# Minibinder swaps against a Pseudoxanthomonas YecA family protein

Target, a YecA family protein from Pseudoxanthomonas: MMEPMTEAELDELSWFLGEHAQARDGMTLEILDGFLSALVVGPALVMPSEYLPFIWPKGQWQDVEQAQGAFERIIRFWNHIVWRVQASAEEQSPEIEAMLIPCLMLPEKDDGEGEDTDEPDLSDIPDDFPFAFGWASGFLQGVSLRQEHWAAWAETHEDIADDLELIAALAVIDRDHALEMDLPELEPMDFQERFEACMDLPAILLEMNLQRLEDLRPQPARREPQPGRNDPCNCGSGLKYKKCCGAGGQGRVIH

Starting minibinder: MEKIFELFKNPHEFIIFVFKYMLRKIKKKAKEKGFSKEELEKEKKKLKKYFKGMGLSEEDLKD

Co-folded model of the target and the binder:
């Protein structure tokens, strides 16, 4: 089982990403969480040589050691996301359930008044605050790396199509923004709706990951009940069925 | 869906676009509600702090 990152490790990663965000047009933690989440749960494998340049487009590292350290941080966070998606399949304590929500950034409170501080106070957040838009933009960039595979998934699985539409809606701010982007079909969400959608992200990502794993499962002995193919198995190799497989006379249940 | 994916191939530029969009909204709200200069600058400062956390540089955050 993958081991999650601690709060201290996540804080250190966030600090590291922030240092390289301006210097290298790099992703910050929320954007990276979305980007890697799409790659982890997605329908097709994306290797580091392909995805790392998107994380740091101007990644001119000073030496090999610095570049390797950056890569190792990405892999550690990848494994954290894998843990998070897997842990979502089981009932968890309230502390662990809170860890299953992606790394999302809330605005800081600017008042010194009455804050008991580390508790999130959602009452002061404007209705038009674009909660999770960075996460959604990162996710959609990850989808773009395997765009045709994701499109095929959405065509064959209505729930994945619905989930992608929800994530796309998180990436737009409001109606006027959707129109400026020429996406009039997207239904924008206010802060409350965004917050509720984000509470559902663990289930959404789990569902996508379960579909990914289902696609990797060996197909049942398909359309051909084994006996009828008992023949030269025969497979056109010219060899007998007993030379190919299961011949030994065993009937097989397909499926 | 293709149009959406093209928009997200450059997340840094997308974040800048969203910042500028939100800044326009704050300025419009300030005019409609009659914000003082101090109130407007406070709202701008909050927005800039948030988008700095999203990776924008001081150059990106200029009006």
């Amino acid at each position: 089982m993958m081991e999650p990152m601690t709060e201290a490790e996540l804080d250190e990663l966030s600090w590291f990403l922030g240092e390289h965000a301006q210097a290298r047009d790099g992703m910050t933690l929320e954007i990276l969480d979305g980007f890697l989440s799409a790659l982890v749960v997605g329908p097709a494998l994306v290797m580091p040589s392909e995805y790392l340049p998107f994380i740091w487009p101007k990644g001119q590292w000073q030496d090999v050691e610095q570049a390797q350290g950056a890569f190792e941080r990405i892999i550690r966070f990848w494994n954290h996301i894998v843990w998070r998606v897997q842990a979502s399949a089981e009932e968890q304590s309230p502390e662990i359930e809170a860890m299953l929500i992606p790394c999302l950034m809330l605005p800081e409170k600017d008042d010194g008044e009455g804050e008991d501080t580390d508790e999130p106070d959602l009452s002061d957040i404007p209705d038009d605050f674009p909660f999770a838009f960075g996460w959604a933009s990162g996710f959609l960039q990850g989808v773009s790396l395997r765009q045709e595979h994701w499109a095929a998934w959405a065509e064959t699985h209505e729930d994945i199509a619905d989930d992608l539409e929800l994530i796309a809606a998180l990436a737009v701010i409001d109606r006027d923004h959707a129109l400026e982007m020429d996406l009039p079909e997207l239904e924008p969400m206010d802060f409350q709706e965004r917050f509720e959608a984000c509470m559902d992200l663990p289930a959404i990502l789990l569902e996508m990951n379960l579909q990914r794993l289902e696609d990797l499962r060996p197909q049942p002995a398909r359309r051909e009940p084994q006996p009828g193919r008992n023949d030269p198995c025969n497979c056109g190799s010219g060899l007998k069925y007993k030379k190919c497989c299961g011949a030994g006379g065993q009937g097989r249940v397909i499926h | 869906m293709e149009k959406i994916f093209e928009l997200f191939k450059n997340p840094h530029e997308f974040i800048i676009f969203v910042f500028k969009y939100m800044l326009r909204k704050i300025k419009k709200k300030a005019k409609e509600k009659g914000f003082s200069k101090e109130e407007l600058e406070k709202e701008k400062k909050k927005l800039k702090k948030y988008f700095k956390g999203m990776g924008l540089s001081e150059e990106d955050l200029k009006d």

All structures and outcomes here came from computed predictions of the interface, and no affinity was measured.

## Arg24Ile

With Arg24Ile, the binder was predicted to bind about as before. Arg24, in the binder's second helix, had formed a salt bridge with target Glu180, whereas isoleucine found no lasting partner. Binder Tyr21 also lost a hydrogen bond, while binder Glu2 gained one. The salt bridge seemed dispensable, and the starting design remained the current lead.

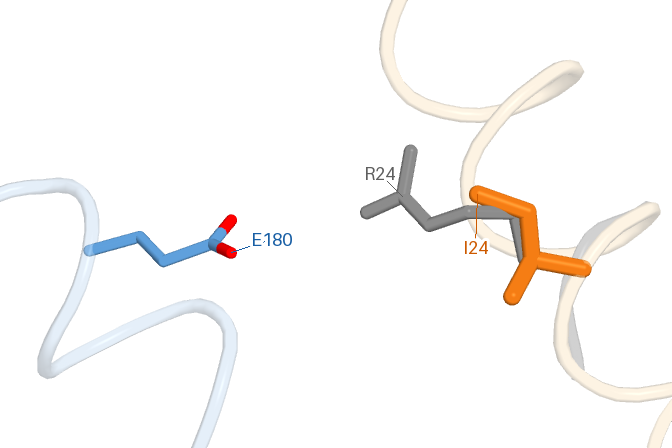
Arg24Ile near target Glu180, with the old side chain in gray, the new one in orange and target residues in blue, as in all close-ups. These views use one predicted model apiece and draw its polar contacts as dashes; the description keeps to bonds found in a majority of the models.

## Ile15Trp

In the Ile15Trp mutant, the binder's predicted hold on the target was far weaker. Ile15, also in the second helix, had rested against target Ile31 and Phe133. With tryptophan there, no reliable bound arrangement emerged. The large indole ring probably could not fit this hydrophobic site, and the swap was dropped.

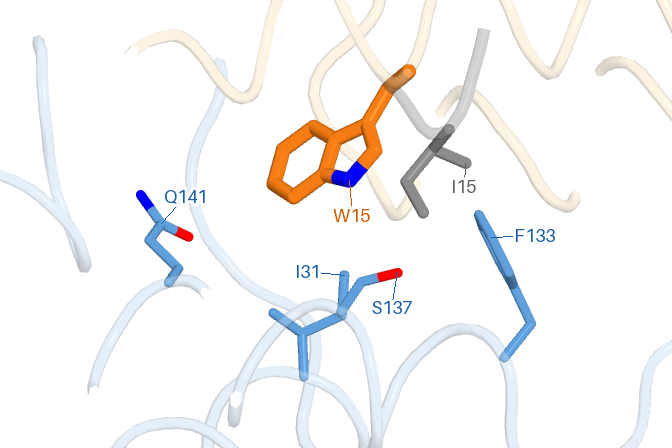
Ile15Trp with target Ile31, Phe133, Ser137 and Gln141.

## Lys46Phe

In the model, Lys46Phe appeared to leave the binder better at binding the target. Lys46, in the third helix, had only grazed target Asp110. Phenylalanine settled against target Pro107, Lys109, Pro126 and Phe129, loop residues whose rings and aliphatic carbons probably suited an aromatic partner. Binder Lys45 and Lys49 also gained salt bridges to target Asp110, although binder Leu56 lost a backbone hydrogen bond. This mutant became the current lead.

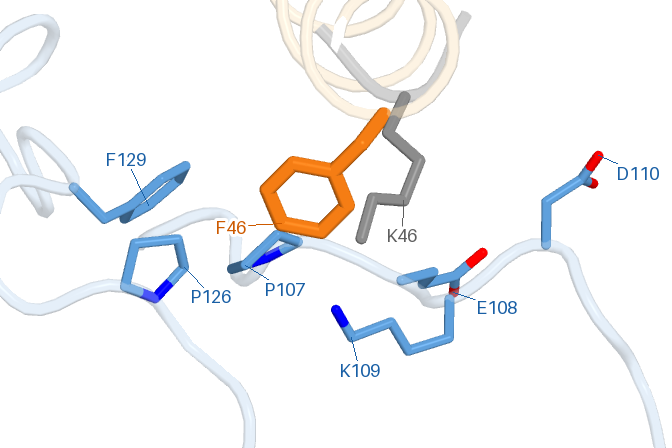
Lys46Phe with target Pro107, Glu108, Lys109, Asp110, Pro126 and Phe129.

## Lys49Leu

Predicted affinity for Lys49Leu was essentially unaltered. Lys49, a turn beyond Phe46, had paired with target Glu108 and Asp110. Leucine gave up both salt bridges but still leaned on Glu108. Charge pairs on a loop may contribute little when water competes for them. The swap was not kept.

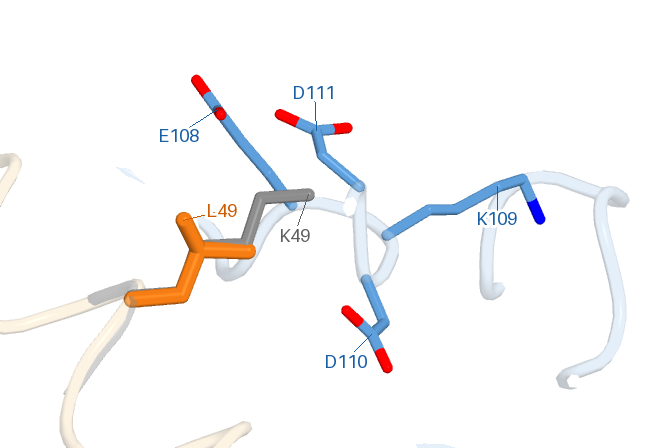
Lys49Leu with target Glu108, Lys109, Asp110 and Asp111.

## Phe51Ile

With Phe51Ile, the binder was expected to bind far less avidly. Phe51, in the third helix, had lain against target Phe133, and the mutant could not be placed on the target with confidence. A shorter, branched side chain may have failed to replace the aromatic contact or to support the binder's own core. Phe51 stayed.

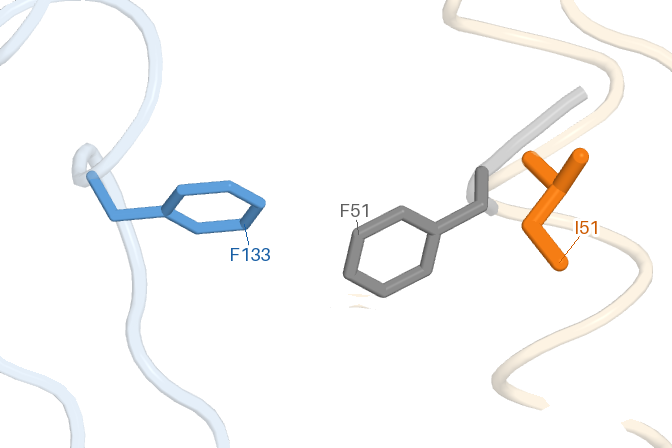
Phe51Ile beside target Phe133.

## Glu2Thr

The modelled grip of the Glu2Thr mutant was about the same as that of the current lead. Glu2, at the start of the first helix, had brushed target Gln147. Thr2 made a backbone hydrogen bond to that residue, which requires no particular side chain, and binder Lys49 lost its salt bridge to target Asp110. The swap was not carried forward.

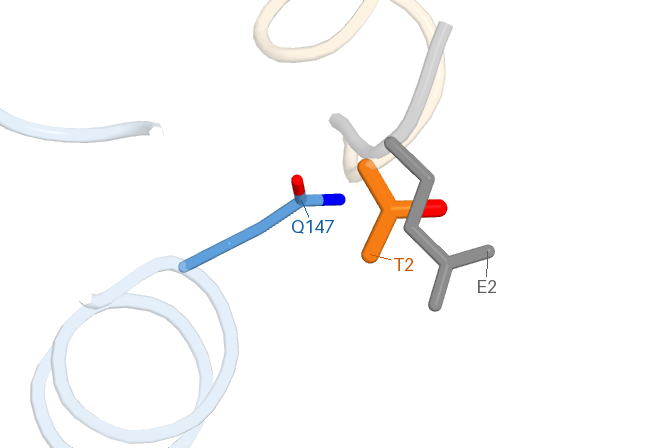
Glu2Thr beside target Gln147.

## Lys49Arg/Phe51Met

Together, Lys49Arg/Phe51Met appeared to leave the modelled binder much worse at binding. Binder Lys49 had bridged to target Glu108 and Asp110, and binder Phe51 had contacted target Phe133, but the double mutant gave no dependable complex. Losing the ring at position 51 was the likelier cause, since arginine preserves the charge and Phe51Ile had fared similarly. Neither swap was tested alone, however, and both were discarded.

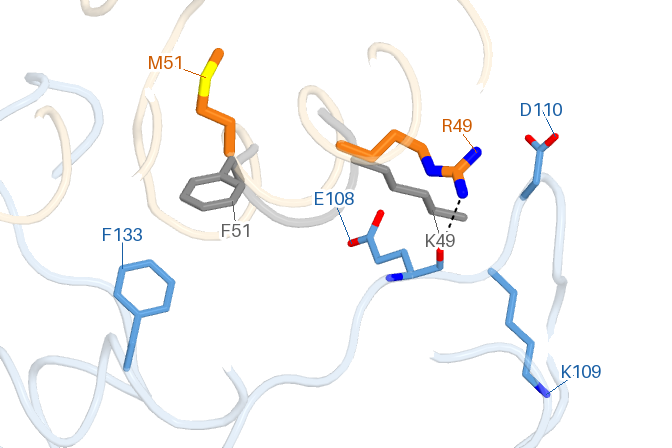
Lys49Arg/Phe51Met with target Glu108, Lys109, Asp110 and Phe133.

## Lys49Glu

Computed affinity for Lys49Glu was little changed. Reversing the charge removed the salt bridges to target Glu108 and Asp110 and left Glu49 without a stable contact. Binder Lys45 also stopped packing against Asp110. As with leucine, the result suggested that this acidic loop did not need a positive partner at position 49. The current lead was retained.

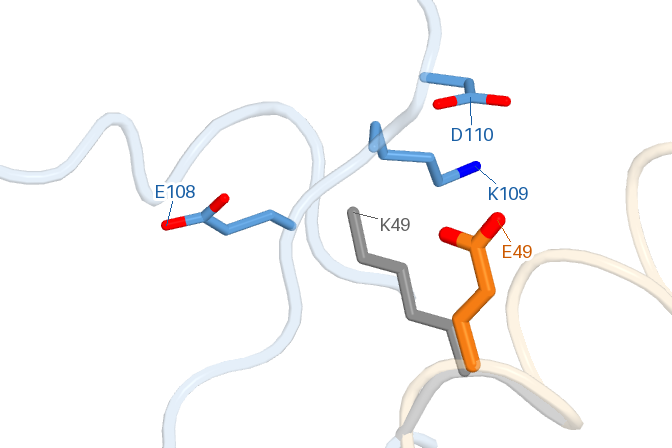
Lys49Glu with target Glu108, Lys109 and Asp110.

## His12Arg/Met54Phe

With His12Arg/Met54Phe, the binder was predicted to bind more avidly. In the second helix, His12 had simply touched target Asp25, and arginine added a salt bridge to it. In the third, Phe54 kept methionine's contacts with target Glu30, Ile31, Met105 and Phe133 and also reached Gly134, though the backbone hydrogen bond to Thr28 disappeared. Elsewhere, binder Phe46 extended its packing, while binder Lys3 and Arg24 lost salt bridges.

The new charge pair, fuller packing in a largely hydrophobic site, or both could have been responsible. The two swaps entered the current lead together.

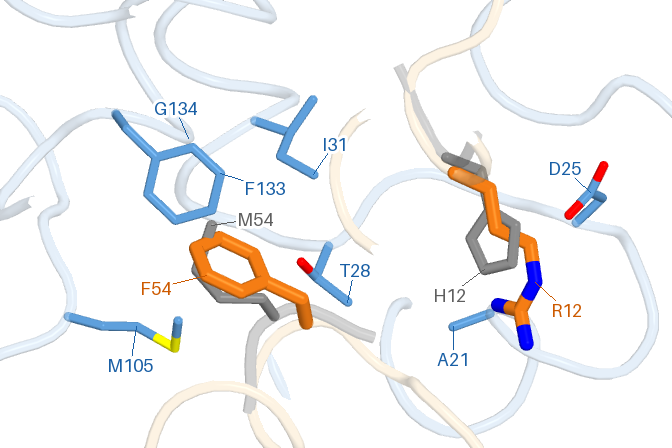
His12Arg/Met54Phe with target Ala21, Asp25, Thr28, Ile31, Met105, Phe133 and Gly134.

## Phe14His

In the Phe14His mutant, the predicted hold on the target was stronger. Phe14, in the second helix, had packed against target Phe133, Ser137 and His177. Histidine touched Phe133 and Met181 and hydrogen-bonded to the backbone of target Ala171. Its ring probably suited the site by combining a flat surface with a polar group. Binder Lys3 also regained its salt bridge to target Asp182. This mutant took over as the current lead.

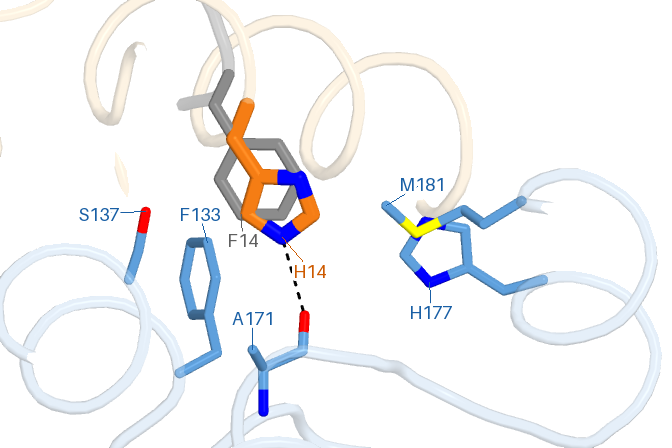
Phe14His with target Phe133, Ser137, Ala171, His177 and Met181.

## Tyr21Pro

In the model, Tyr21Pro appeared to make the binder worse at binding. Tyr21 had lain across target Ile173, Asp174 and His177, with hydrogen bonds to Asp174 and the His177 backbone. Proline retained only the Ile173 contact. It lacks both the aromatic ring and the hydroxyl, and may also have strained the binder's second helix. Tyr21 was kept.

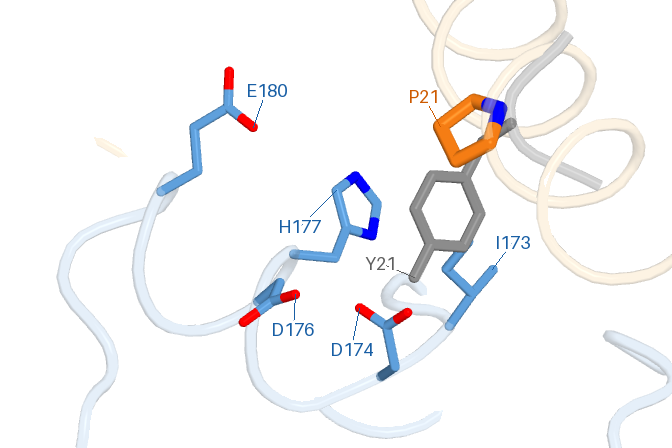
Tyr21Pro with target Ile173, Asp174, Asp176, His177 and Glu180.

## Pro11Ala

Predicted affinity for Pro11Ala was improved. Pro11, near the start of the second helix, had touched target Ile31, Ser137 and Gln141. Alanine lost the Ile31 contact but made a backbone hydrogen bond to Gln141, while binder Lys9 lost its own bond to that residue. Binder Gly53 also gained a backbone hydrogen bond to target Thr28. A small side chain and a backbone NH, which proline lacks, may have let the helix sit more comfortably. The swap joined the current lead.

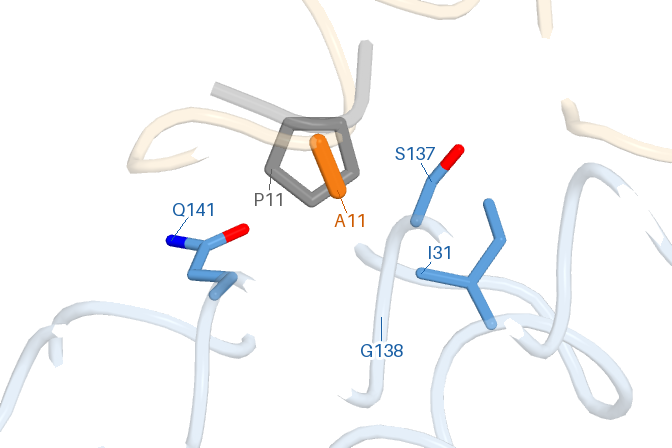
Pro11Ala with target Ile31, Ser137, Gly138 and Gln141.

## Phe17Ile

With Phe17Ile, the binder was expected to bind much as before. Phe17, in the second helix, had rested on target His177, which isoleucine scarcely reached. That ring contact apparently mattered little, perhaps because binder Tyr21 also engaged His177. The current lead did not change.

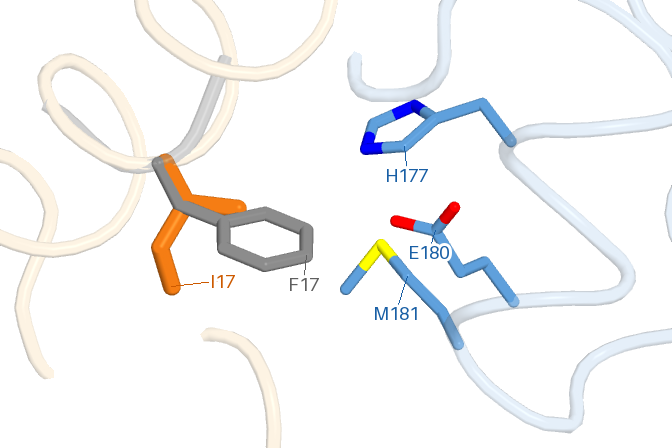
Phe17Ile with target His177, Glu180 and Met181.

## Ala11Leu

The computed hold of the Ala11Leu mutant was far weaker. Leucine kept alanine's contacts with target Ser137 and Gln141 and added Met27, Ile31 and Gly138. The backbone hydrogen bond to Gln141 shifted back to binder Lys9. Extra contacts did not mean a better fit: with alanine ahead of both proline and leucine, space against this target helix was probably tight. Ala11 stayed.

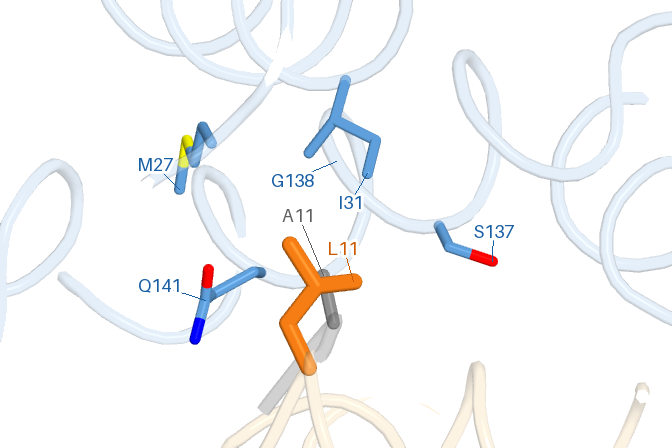
Ala11Leu with target Met27, Ile31, Ser137, Gly138 and Gln141.

## Leu7Lys

In the model, Leu7Lys left the binder no better or worse at binding to any clear degree. Leu7, in the first helix, had contacted target Leu183. Lysine preserved that contact, added Met181 and hydrogen-bonded to its backbone, while binder Ile4 lost touch with target Ala168. Lysine's long carbon chain may have stood in for leucine. The swap was not adopted.

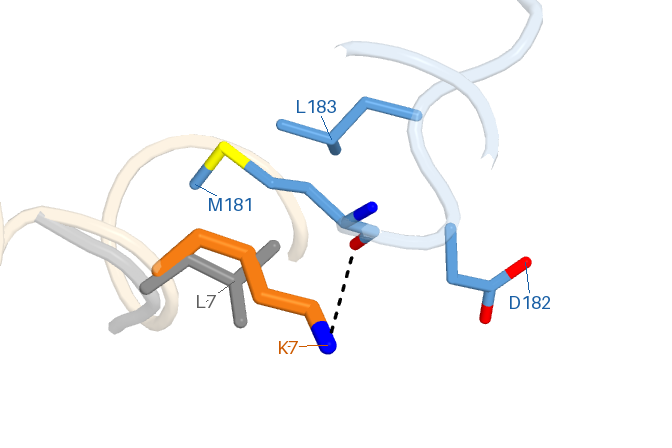
Leu7Lys with target Met181, Asp182 and Leu183.

## The resulting design

The best design overall carried Pro11Ala/His12Arg/Phe14His/Lys46Phe/Met54Phe and was predicted to bind far better than the starting one, with a confidently modelled interface.

Final sequence: MEKIFELFKNAREHIIFVFKYMLRKIKKKAKEKGFSKEELEKEKKFLKKYFKGFGLSEEDLKD

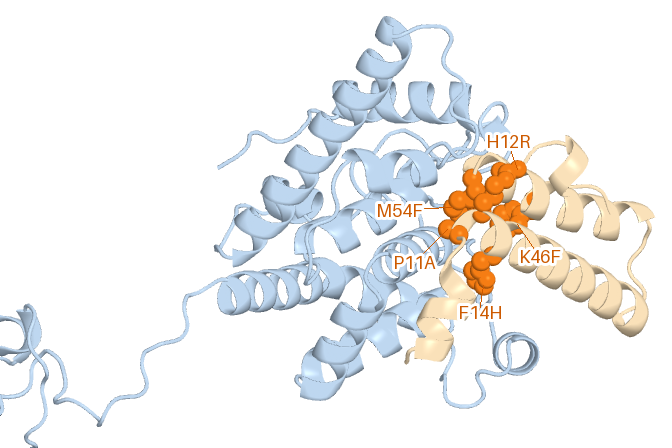
The whole final complex, with the target in pale blue, the binder in pale orange and side chains that differ from the start as orange spheres.

## What this target wants from a binder

The predictions favored close hydrophobic packing around target Ile31, Met105 and Phe133, supplied by binder Ile15, Val18, Tyr50, Phe51 and Phe54. Position 15 preferred isoleucine to tryptophan, and position 51 appeared to need its aromatic ring. Another ring at position 46 suited the target loops around Pro107, Pro126 and Phe129. Binder Ile4, Phe5 and Phe8 covered a further patch that included target Leu140, Val143 and Ala171, but were never varied.

The favored polar features were binder His14 bonding to the target Ala171 backbone, Tyr21 bonding to target Asp174 and His177, and a small alanine at position 11 facing target Gln141. Binder Arg12 paired with target Asp25, although its benefit could not be separated from that of Phe54.

Binder positions 2, 7, 17, 24 and 49 tolerated the single swaps tried, even where salt bridges were lost. The predictions argued against extra bulk at positions 11 and 15, proline at 21, and removing the ring at 51.